How does an antibody grip a patch that is partly greasy and partly charged? This site on an aminotransferase from Actinomycetes has helices bearing isoleucine, leucine, methionine and tryptophan, with aspartates and arginines among and around them. A binder must cover the hydrocarbon without stranding the charges.

The target sequence is: MIEIDSRGSKCPQPIIDLAQGLLRNPAEVEFRLLSDDVATWSDLTAWSRMTGHQVTASTPATFLIRRVRN

The starting antibody Fv is: VH: QVQLVQSGAEVKKPGSSVKVSCKASGYNFSLSVFNWVRQAPGQGLEWIGQILNFINRINYNAKFQGRVTITVDKSTTTAYMELSSLRSEDTAVYFCAGLGLDDEEDDNYYWGQGTTVTVSS VL: DIQMTQSPSSLSASVGDRVTITCKASQDIRENLAWYQQKPGKAPKFLIYYGNRLDWGVPDRFSGSGSGTDFTLTISSLQPEDFATYFCQQERSNSLTFGQGTKLEIK

Binder residues are marked VH or VL and numbered sequentially along each chain; unmarked residues are the target's. Each mutant is built from, and compared with, the best design so far, called the incumbent. However plausible they look, all structures and binding effects here are computed, not measured.

What happens with VL Arg92 to Glu and VL Ser93 to Glu? The arginine hydrogen-bonds to the Arg7 backbone and rests on Gly8; the serine grazes Gln13. The pair is predicted to weaken binding greatly, and no reliable pose emerges. Glutamate cannot donate that hydrogen bond, which may contribute.

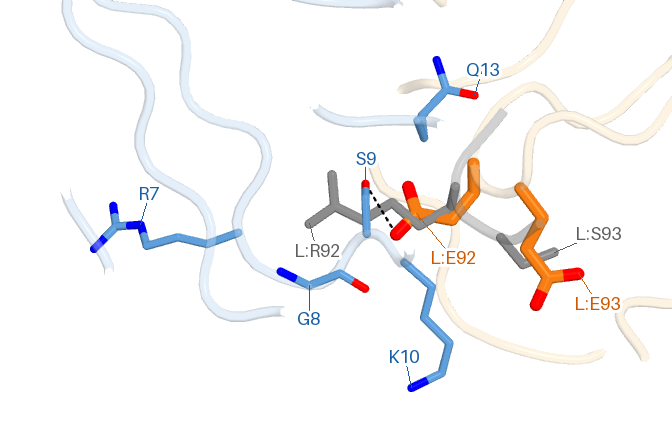
VL Arg92 to Glu and VL Ser93 to Glu near target Arg7, Gly8 and Gln13, with old side chains gray, new ones orange and target residues blue. Dashes in these pictures mark polar contacts in a single prediction; some don't hold up in repeat predictions, and the text doesn't count them.

How do VH Val33 to Gln and VL Asn32 to Phe fare? The valine has no steady contact, and the asparagine brushes Gln13 and Asp17. This mutant underperforms badly in silico, with an uncertain pose. Such sparse contacts do not explain the loss.

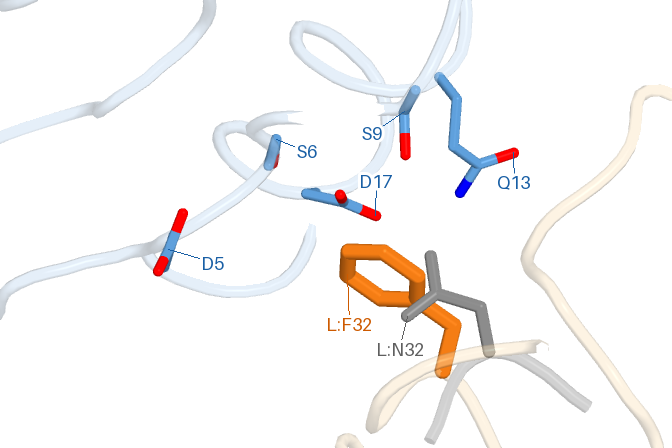
VL Asn32 to Phe near target Gln13 and Asp17.

What about VH Arg57 to His with VL Glu91 to Ile? The arginine forms a salt bridge with Asp43, and the glutamate's backbone hydrogen-bonds to Gln13. These swaps are expected to hurt severely. The mutant cannot be placed confidently, but a shorter, mostly neutral histidine would probably lose the bridge.

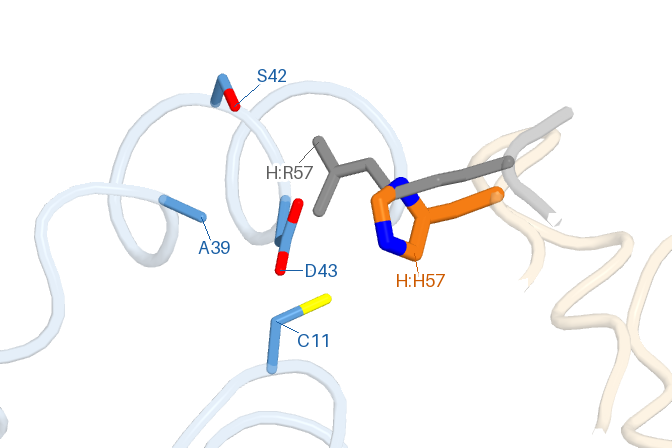
VH Arg57 to His near target Asp43, overlaid on the earlier pose.

What comes of VH Leu31 to Phe and VH Asp107 to Arg? The leucine lies against Met50 and Thr51. The aspartate touches Leu23, pairs with Arg24 and bonds through its backbone to Gln20. Predicted binding weakens sharply, leaving no dependable pose. Facing Arg24 with another positive charge is one plausible cause.

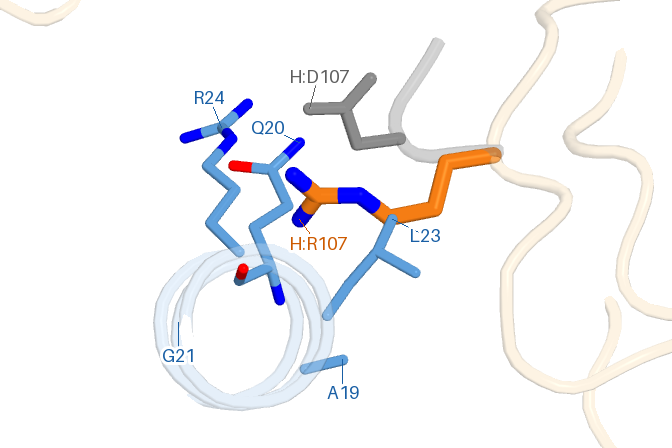
VH Asp107 to Arg near target Gln20, Leu23 and Arg24, overlaid on the earlier pose.

Suppose VH Leu31 to Phe comes with VH Ser30 to Asn and VL Tyr49 to Phe? The leucine covers Met50 and Thr51, the serine skims Met50, and the tyrosine touches and hydrogen-bonds to Arg24. The trio underperforms heavily in silico, its placement unresolved. Both mutants with VH Phe31 lose, so the ring may fit poorly.

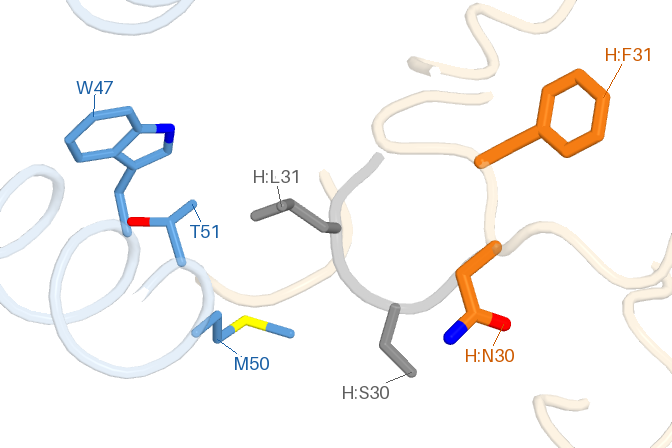
VH Leu31 to Phe and VH Ser30 to Asn near target Met50 and Thr51, overlaid on the earlier pose.

What follows from VH Ile55 to Arg, VL Arg30 to Tyr and VL Arg92 to Gln? The isoleucine touches Asp43. VL Arg30 pairs with Asp5, close to the like-charged Arg7, whose backbone VL Arg92 holds. The combination is expected to hurt greatly and gives no trustworthy pose. Removing both arginines may release that target loop.

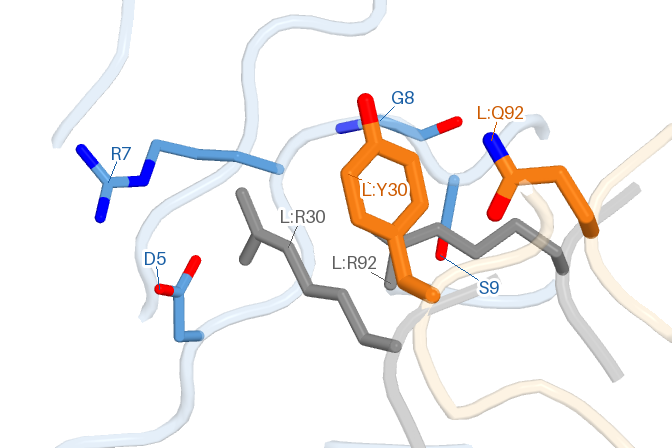
VL Arg92 to Gln and VL Arg30 to Tyr near target Asp5 and Arg7, overlaid on the earlier pose.

How about VH Leu31 to Gly, VH Asp107 to Leu and VH Tyr109 to Trp? The old residues respectively cover Met50 and Thr51, pair with Arg24, and graze Ile16. The mutant is predicted to weaken binding drastically. Its pose is unclear, though glycine offers no side chain for packing and leucine no charge.

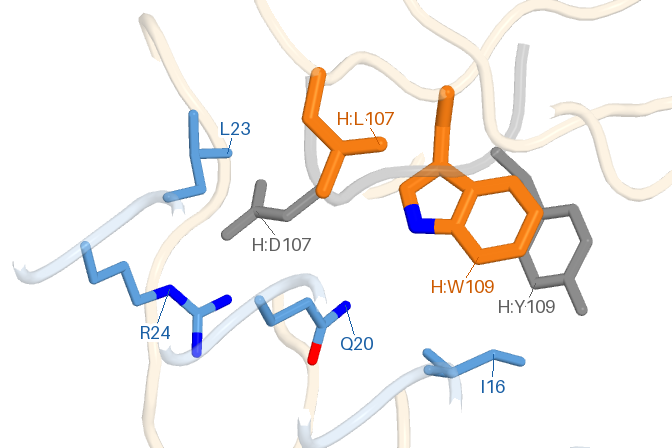
VH Asp107 to Leu and VH Tyr109 to Trp near target Ile16 and Arg24, overlaid on the earlier pose.

What if VH Leu31 to Gly accompanies VH Ser30 to Tyr? Both old residues meet Met50, the serine only lightly, and the leucine also reaches Thr51. In silico, the pair underperforms by a wide margin, without settling into place. A neighboring ring apparently cannot stand in for the leucine.

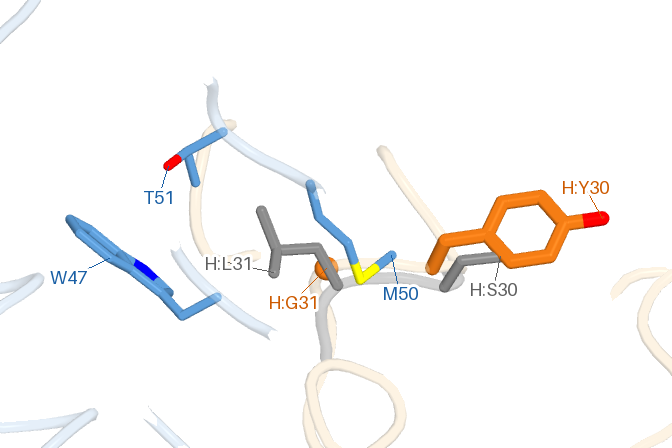
VH Leu31 to Gly and VH Ser30 to Tyr near target Met50 and Thr51, overlaid on the earlier pose.

Where do VH Asp103 to Glu, VH Asp107 to Ala and VL Asn32 to Asp lead? VH Asp103 engages Leu22, His53 and Arg67, VH Asp107 pairs with Arg24, and the asparagine brushes Gln13 and Asp17. Together they are expected to hurt badly, and the pose is doubtful. A new acid beside Asp17 may be repelled.

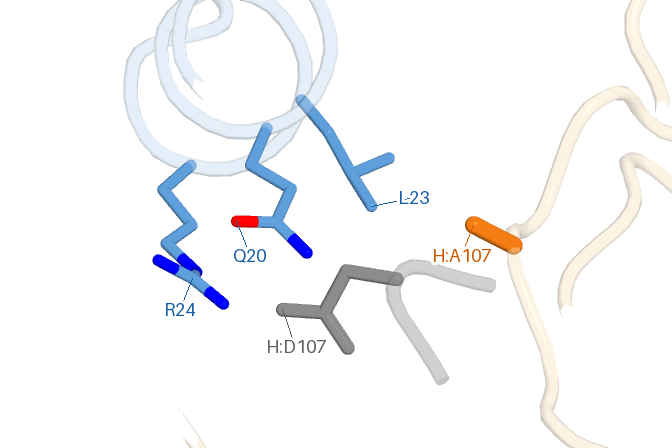
VH Asp107 to Ala near target Leu23 and Arg24, overlaid on the earlier pose.

What do VH Glu104 to Gly, VL Tyr49 to Leu and VL Arg92 to Tyr do? The glutamate skims Leu23, the tyrosine bonds to Arg24, and the arginine holds the Arg7 backbone. The mutant underperforms in silico, though less severely than its predecessors. No pose is convincing; lost hydrogen bonds are a possible reason.

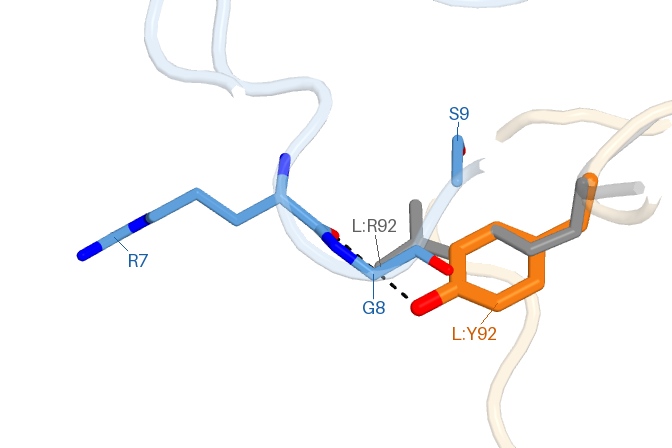
VL Arg92 to Tyr near target Arg7, Gly8 and Ser9.

And VL Arg92 to Asn with VL Ser93 to Thr? The arginine contacts Arg7 and Gly8, while the serine hardly reaches Gln13. Binding is predicted to weaken greatly, with no firm placement. Since the second swap is mild, the arginine's long, charged side chain is the likelier loss.

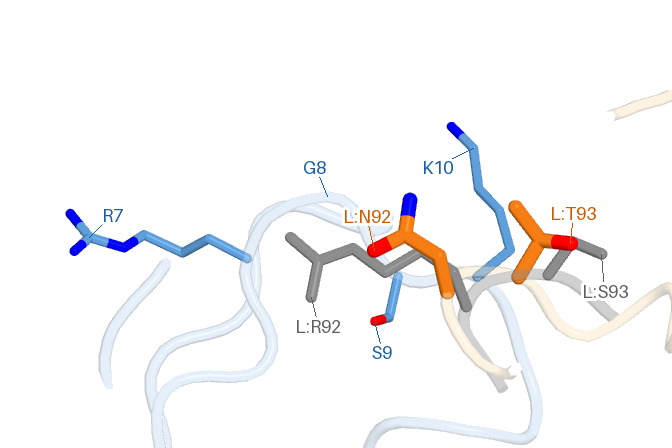
VL Arg92 to Asn and VL Ser93 to Thr near target Arg7 and Gly8, overlaid on the earlier pose.

What results from VH Phe54 to Asn and VL Asn32 to Tyr? The phenylalanine sits against Ile15 and Asp43; the asparagine grazes Gln13 and Asp17. The swaps are expected to hurt considerably, so the starting design remains the incumbent. The pose is unreliable, but a small amide probably covers Ile15 poorly.

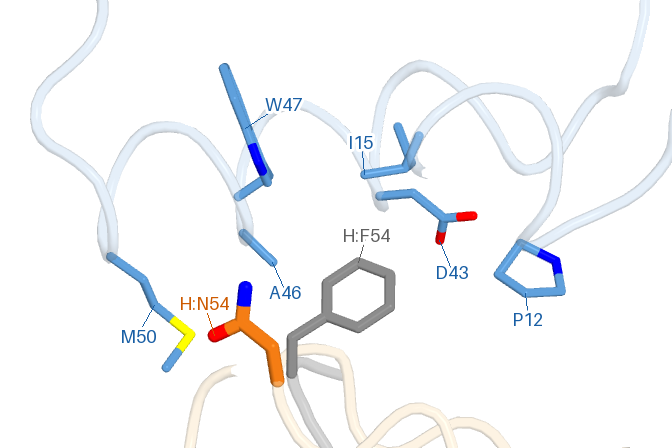
VH Phe54 to Asn near target Ile15, Asp43 and Trp47, overlaid on the earlier pose.

How does VL Asn32 to Tyr fare alongside VH Ser30 to Asn and VL Glu91 to Ser? The asparagine brushes Gln13 and Asp17, the serine skims Met50, and the glutamate's backbone bonds to Gln13. This mutant is predicted to strengthen binding greatly and becomes the incumbent, carrying all three swaps forward. VL Tyr32 lies on Gln13 and Asp17 and hydrogen-bonds to Ser9 and Asp17; the other new residues make only light contact. The tyrosine plausibly helps, though its earlier loss suggests that its companions matter. VH Asp107 gives up its Arg24 bridge, which therefore seems dispensable.

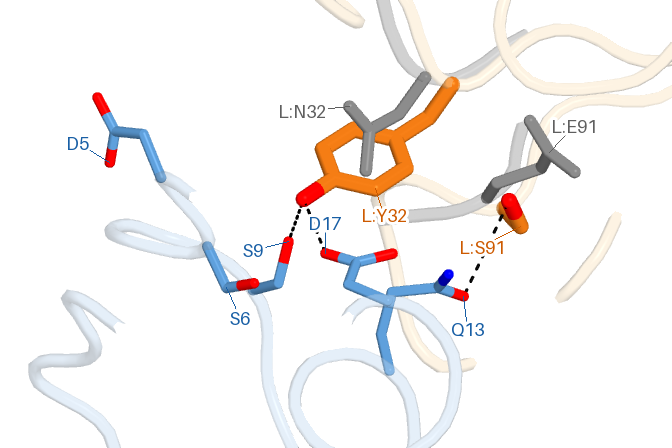
VL Asn32 to Tyr and VL Glu91 to Ser near target Ser9, Gln13 and Asp17.

What of VH Asp103 to Pro with VL Tyr49 to Phe? The aspartate touches Leu22, hydrogen-bonds to His53 and pairs with Arg67; the tyrosine now rests on Gln20. The pair outperforms the incumbent in silico, and both swaps stay. Proline nestles against Leu22 and Trp47, and phenylalanine keeps the Gln20 contact. VH Glu104 takes over Arg67, while VL Tyr50 gains Asp17 and Gln20. The loop probably benefits from covering nonpolar surface while retaining a salt bridge.

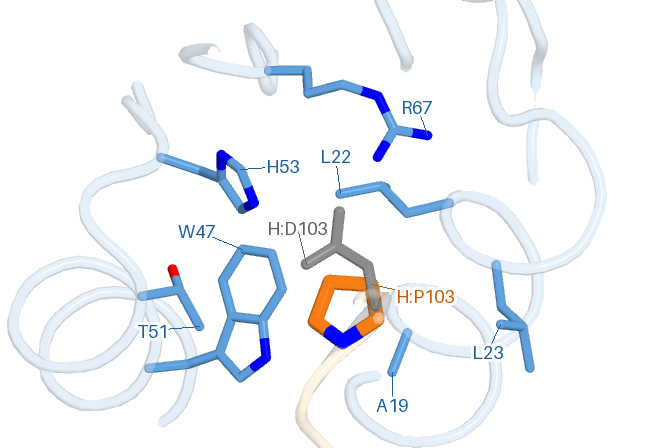
VH Asp103 to Pro near target Leu22, Trp47, His53 and Arg67.

What happens with VH Leu52 to Val and VH Phe54 to Met? The leucine touches Pro12, and the phenylalanine meets Ile15, Asp43, Ala46 and Trp47. These swaps are expected to help, and both enter the incumbent. Valine keeps Pro12, methionine trades Ala46 for Met50, and VH Leu101 gains Ile15, although VH Arg57 leaves Cys11. A flexible nonpolar chain may follow this surface better than a ring.

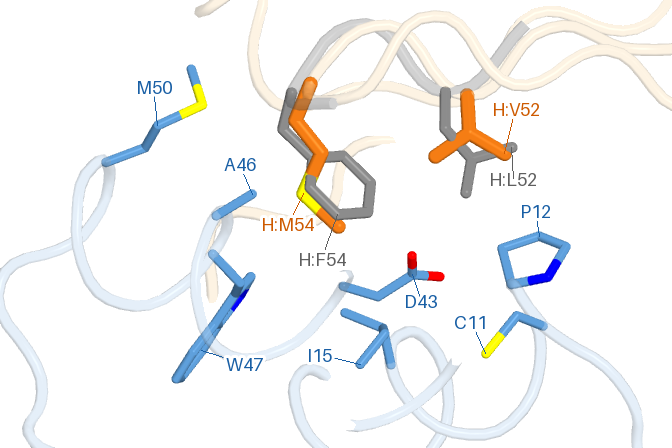
VH Phe54 to Met and VH Leu52 to Val near target Pro12, Ile15, Trp47 and Met50.

What about VH Met54 to Phe with VH Asp102 to Glu? The methionine spans Ile15, Asp43, Trp47 and Met50; the aspartate has no steady partner. The mutant is predicted to weaken binding. Phenylalanine misses Met50, and neighboring VH contacts with Met50, Thr51 and Ile15 disappear, though one with Cys11 returns. The glutamate also lacks a partner, so the ring is the likelier cause.

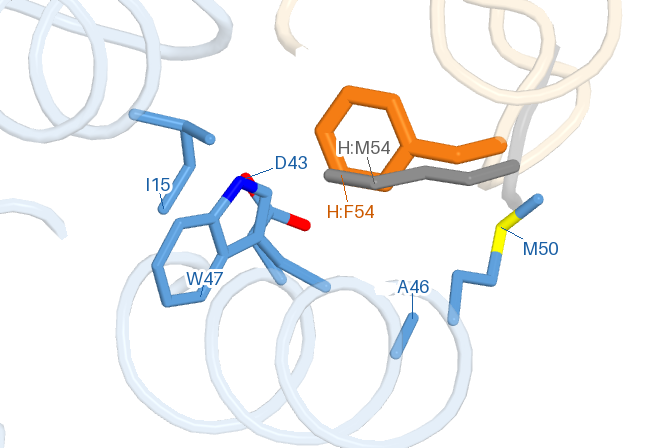
VH Met54 to Phe near target Ile15, Trp47 and Met50.

How do VH Val52 to Ile and VH Glu105 to Lys compare? The valine rests on Pro12, and the glutamate grazes Leu23. They perform about level with the incumbent in silico and are not kept. Isoleucine adds Cys11 to Pro12, while lysine still only grazes Leu23. Both positions seem to allow some latitude.

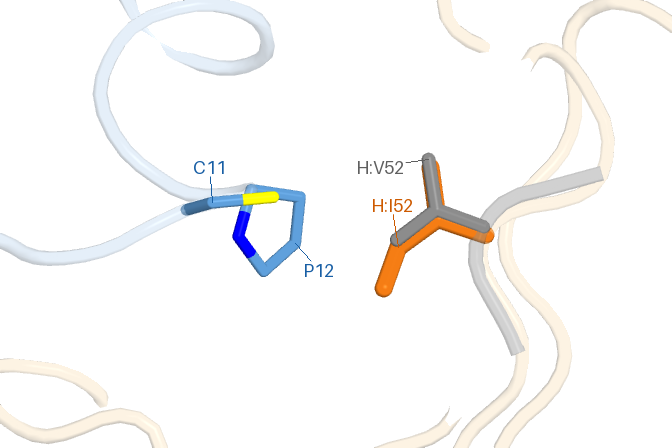
VH Val52 to Ile near target Cys11 and Pro12.

What comes of VH Pro103 to Asn and VL Ser91 to Thr? Proline lies against Ala19, Leu22 and Trp47, and serine now hydrogen-bonds to Gln13. The swaps are expected to hurt greatly and are dropped. Asparagine merely brushes Leu23, threonine loses the hydrogen bond, and VH contacts around Pro12 rearrange. Losing proline's nonpolar, rigid ring may unseat the loop, though threonine could share the blame.

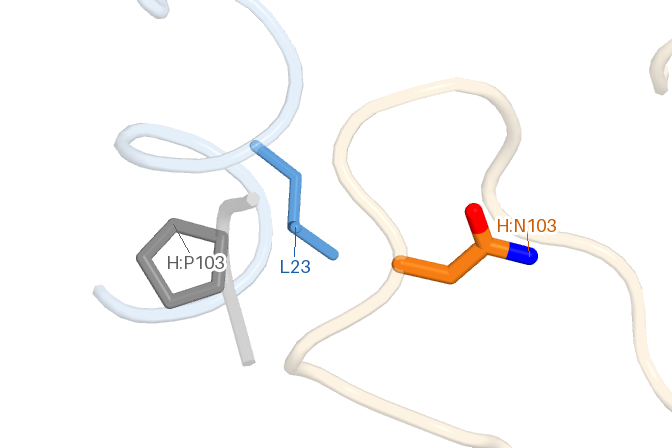
VH Pro103 to Asn near target Leu23, with the old binder overlaid on the new pose.

The best design carries VH Asn30, Val52, Met54 and Pro103 with VL Tyr32, Phe49 and Ser91. It far outperforms the start in silico, with a confidently modelled interface.

Its sequence is: VH: QVQLVQSGAEVKKPGSSVKVSCKASGYNFNLSVFNWVRQAPGQGLEWIGQIVNMINRINYNAKFQGRVTITVDKSTTTAYMELSSLRSEDTAVYFCAGLGLDPEEDDNYYWGQGTTVTVSS VL: DIQMTQSPSSLSASVGDRVTITCKASQDIREYLAWYQQKPGKAPKFLIFYGNRLDWGVPDRFSGSGSGTDFTLTISSLQPEDFATYFCQQSRSNSLTFGQGTKLEIK

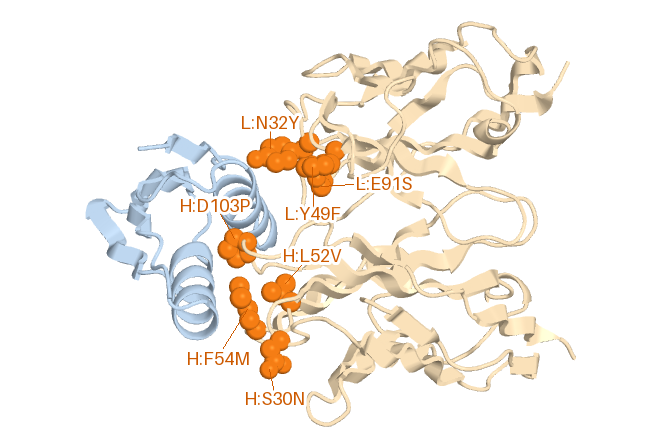
The final complex, with the target pale blue, the binder pale orange and side chains that differ from the start as orange spheres.

What, then, does this target want? The predictions favor mostly aliphatic cover for its greasy surface: VH Leu31 on Met50 and Thr51, VH Val52 or Ile52 on Pro12, VH Met54 across Ile15, Trp47 and Met50, VH Leu99 and Leu101 on Ile16, and VH Pro103 against Ala19, Leu22 and Trp47.

Around that core, they favor matched polar partners: VH Arg57 for Asp43, VH Glu104 for Arg67, VL Tyr32 and Tyr50 for Asp17, a small VL Ser91 for Gln13, and VL Arg92 for the Arg7 backbone. They argue against replacing VL Arg92, putting glycine or phenylalanine at VH 31, putting asparagine at VH 54 or 103, or adding like charges opposite Asp17 and Arg24. Because every mutant combines swaps, each single-position preference remains an inference.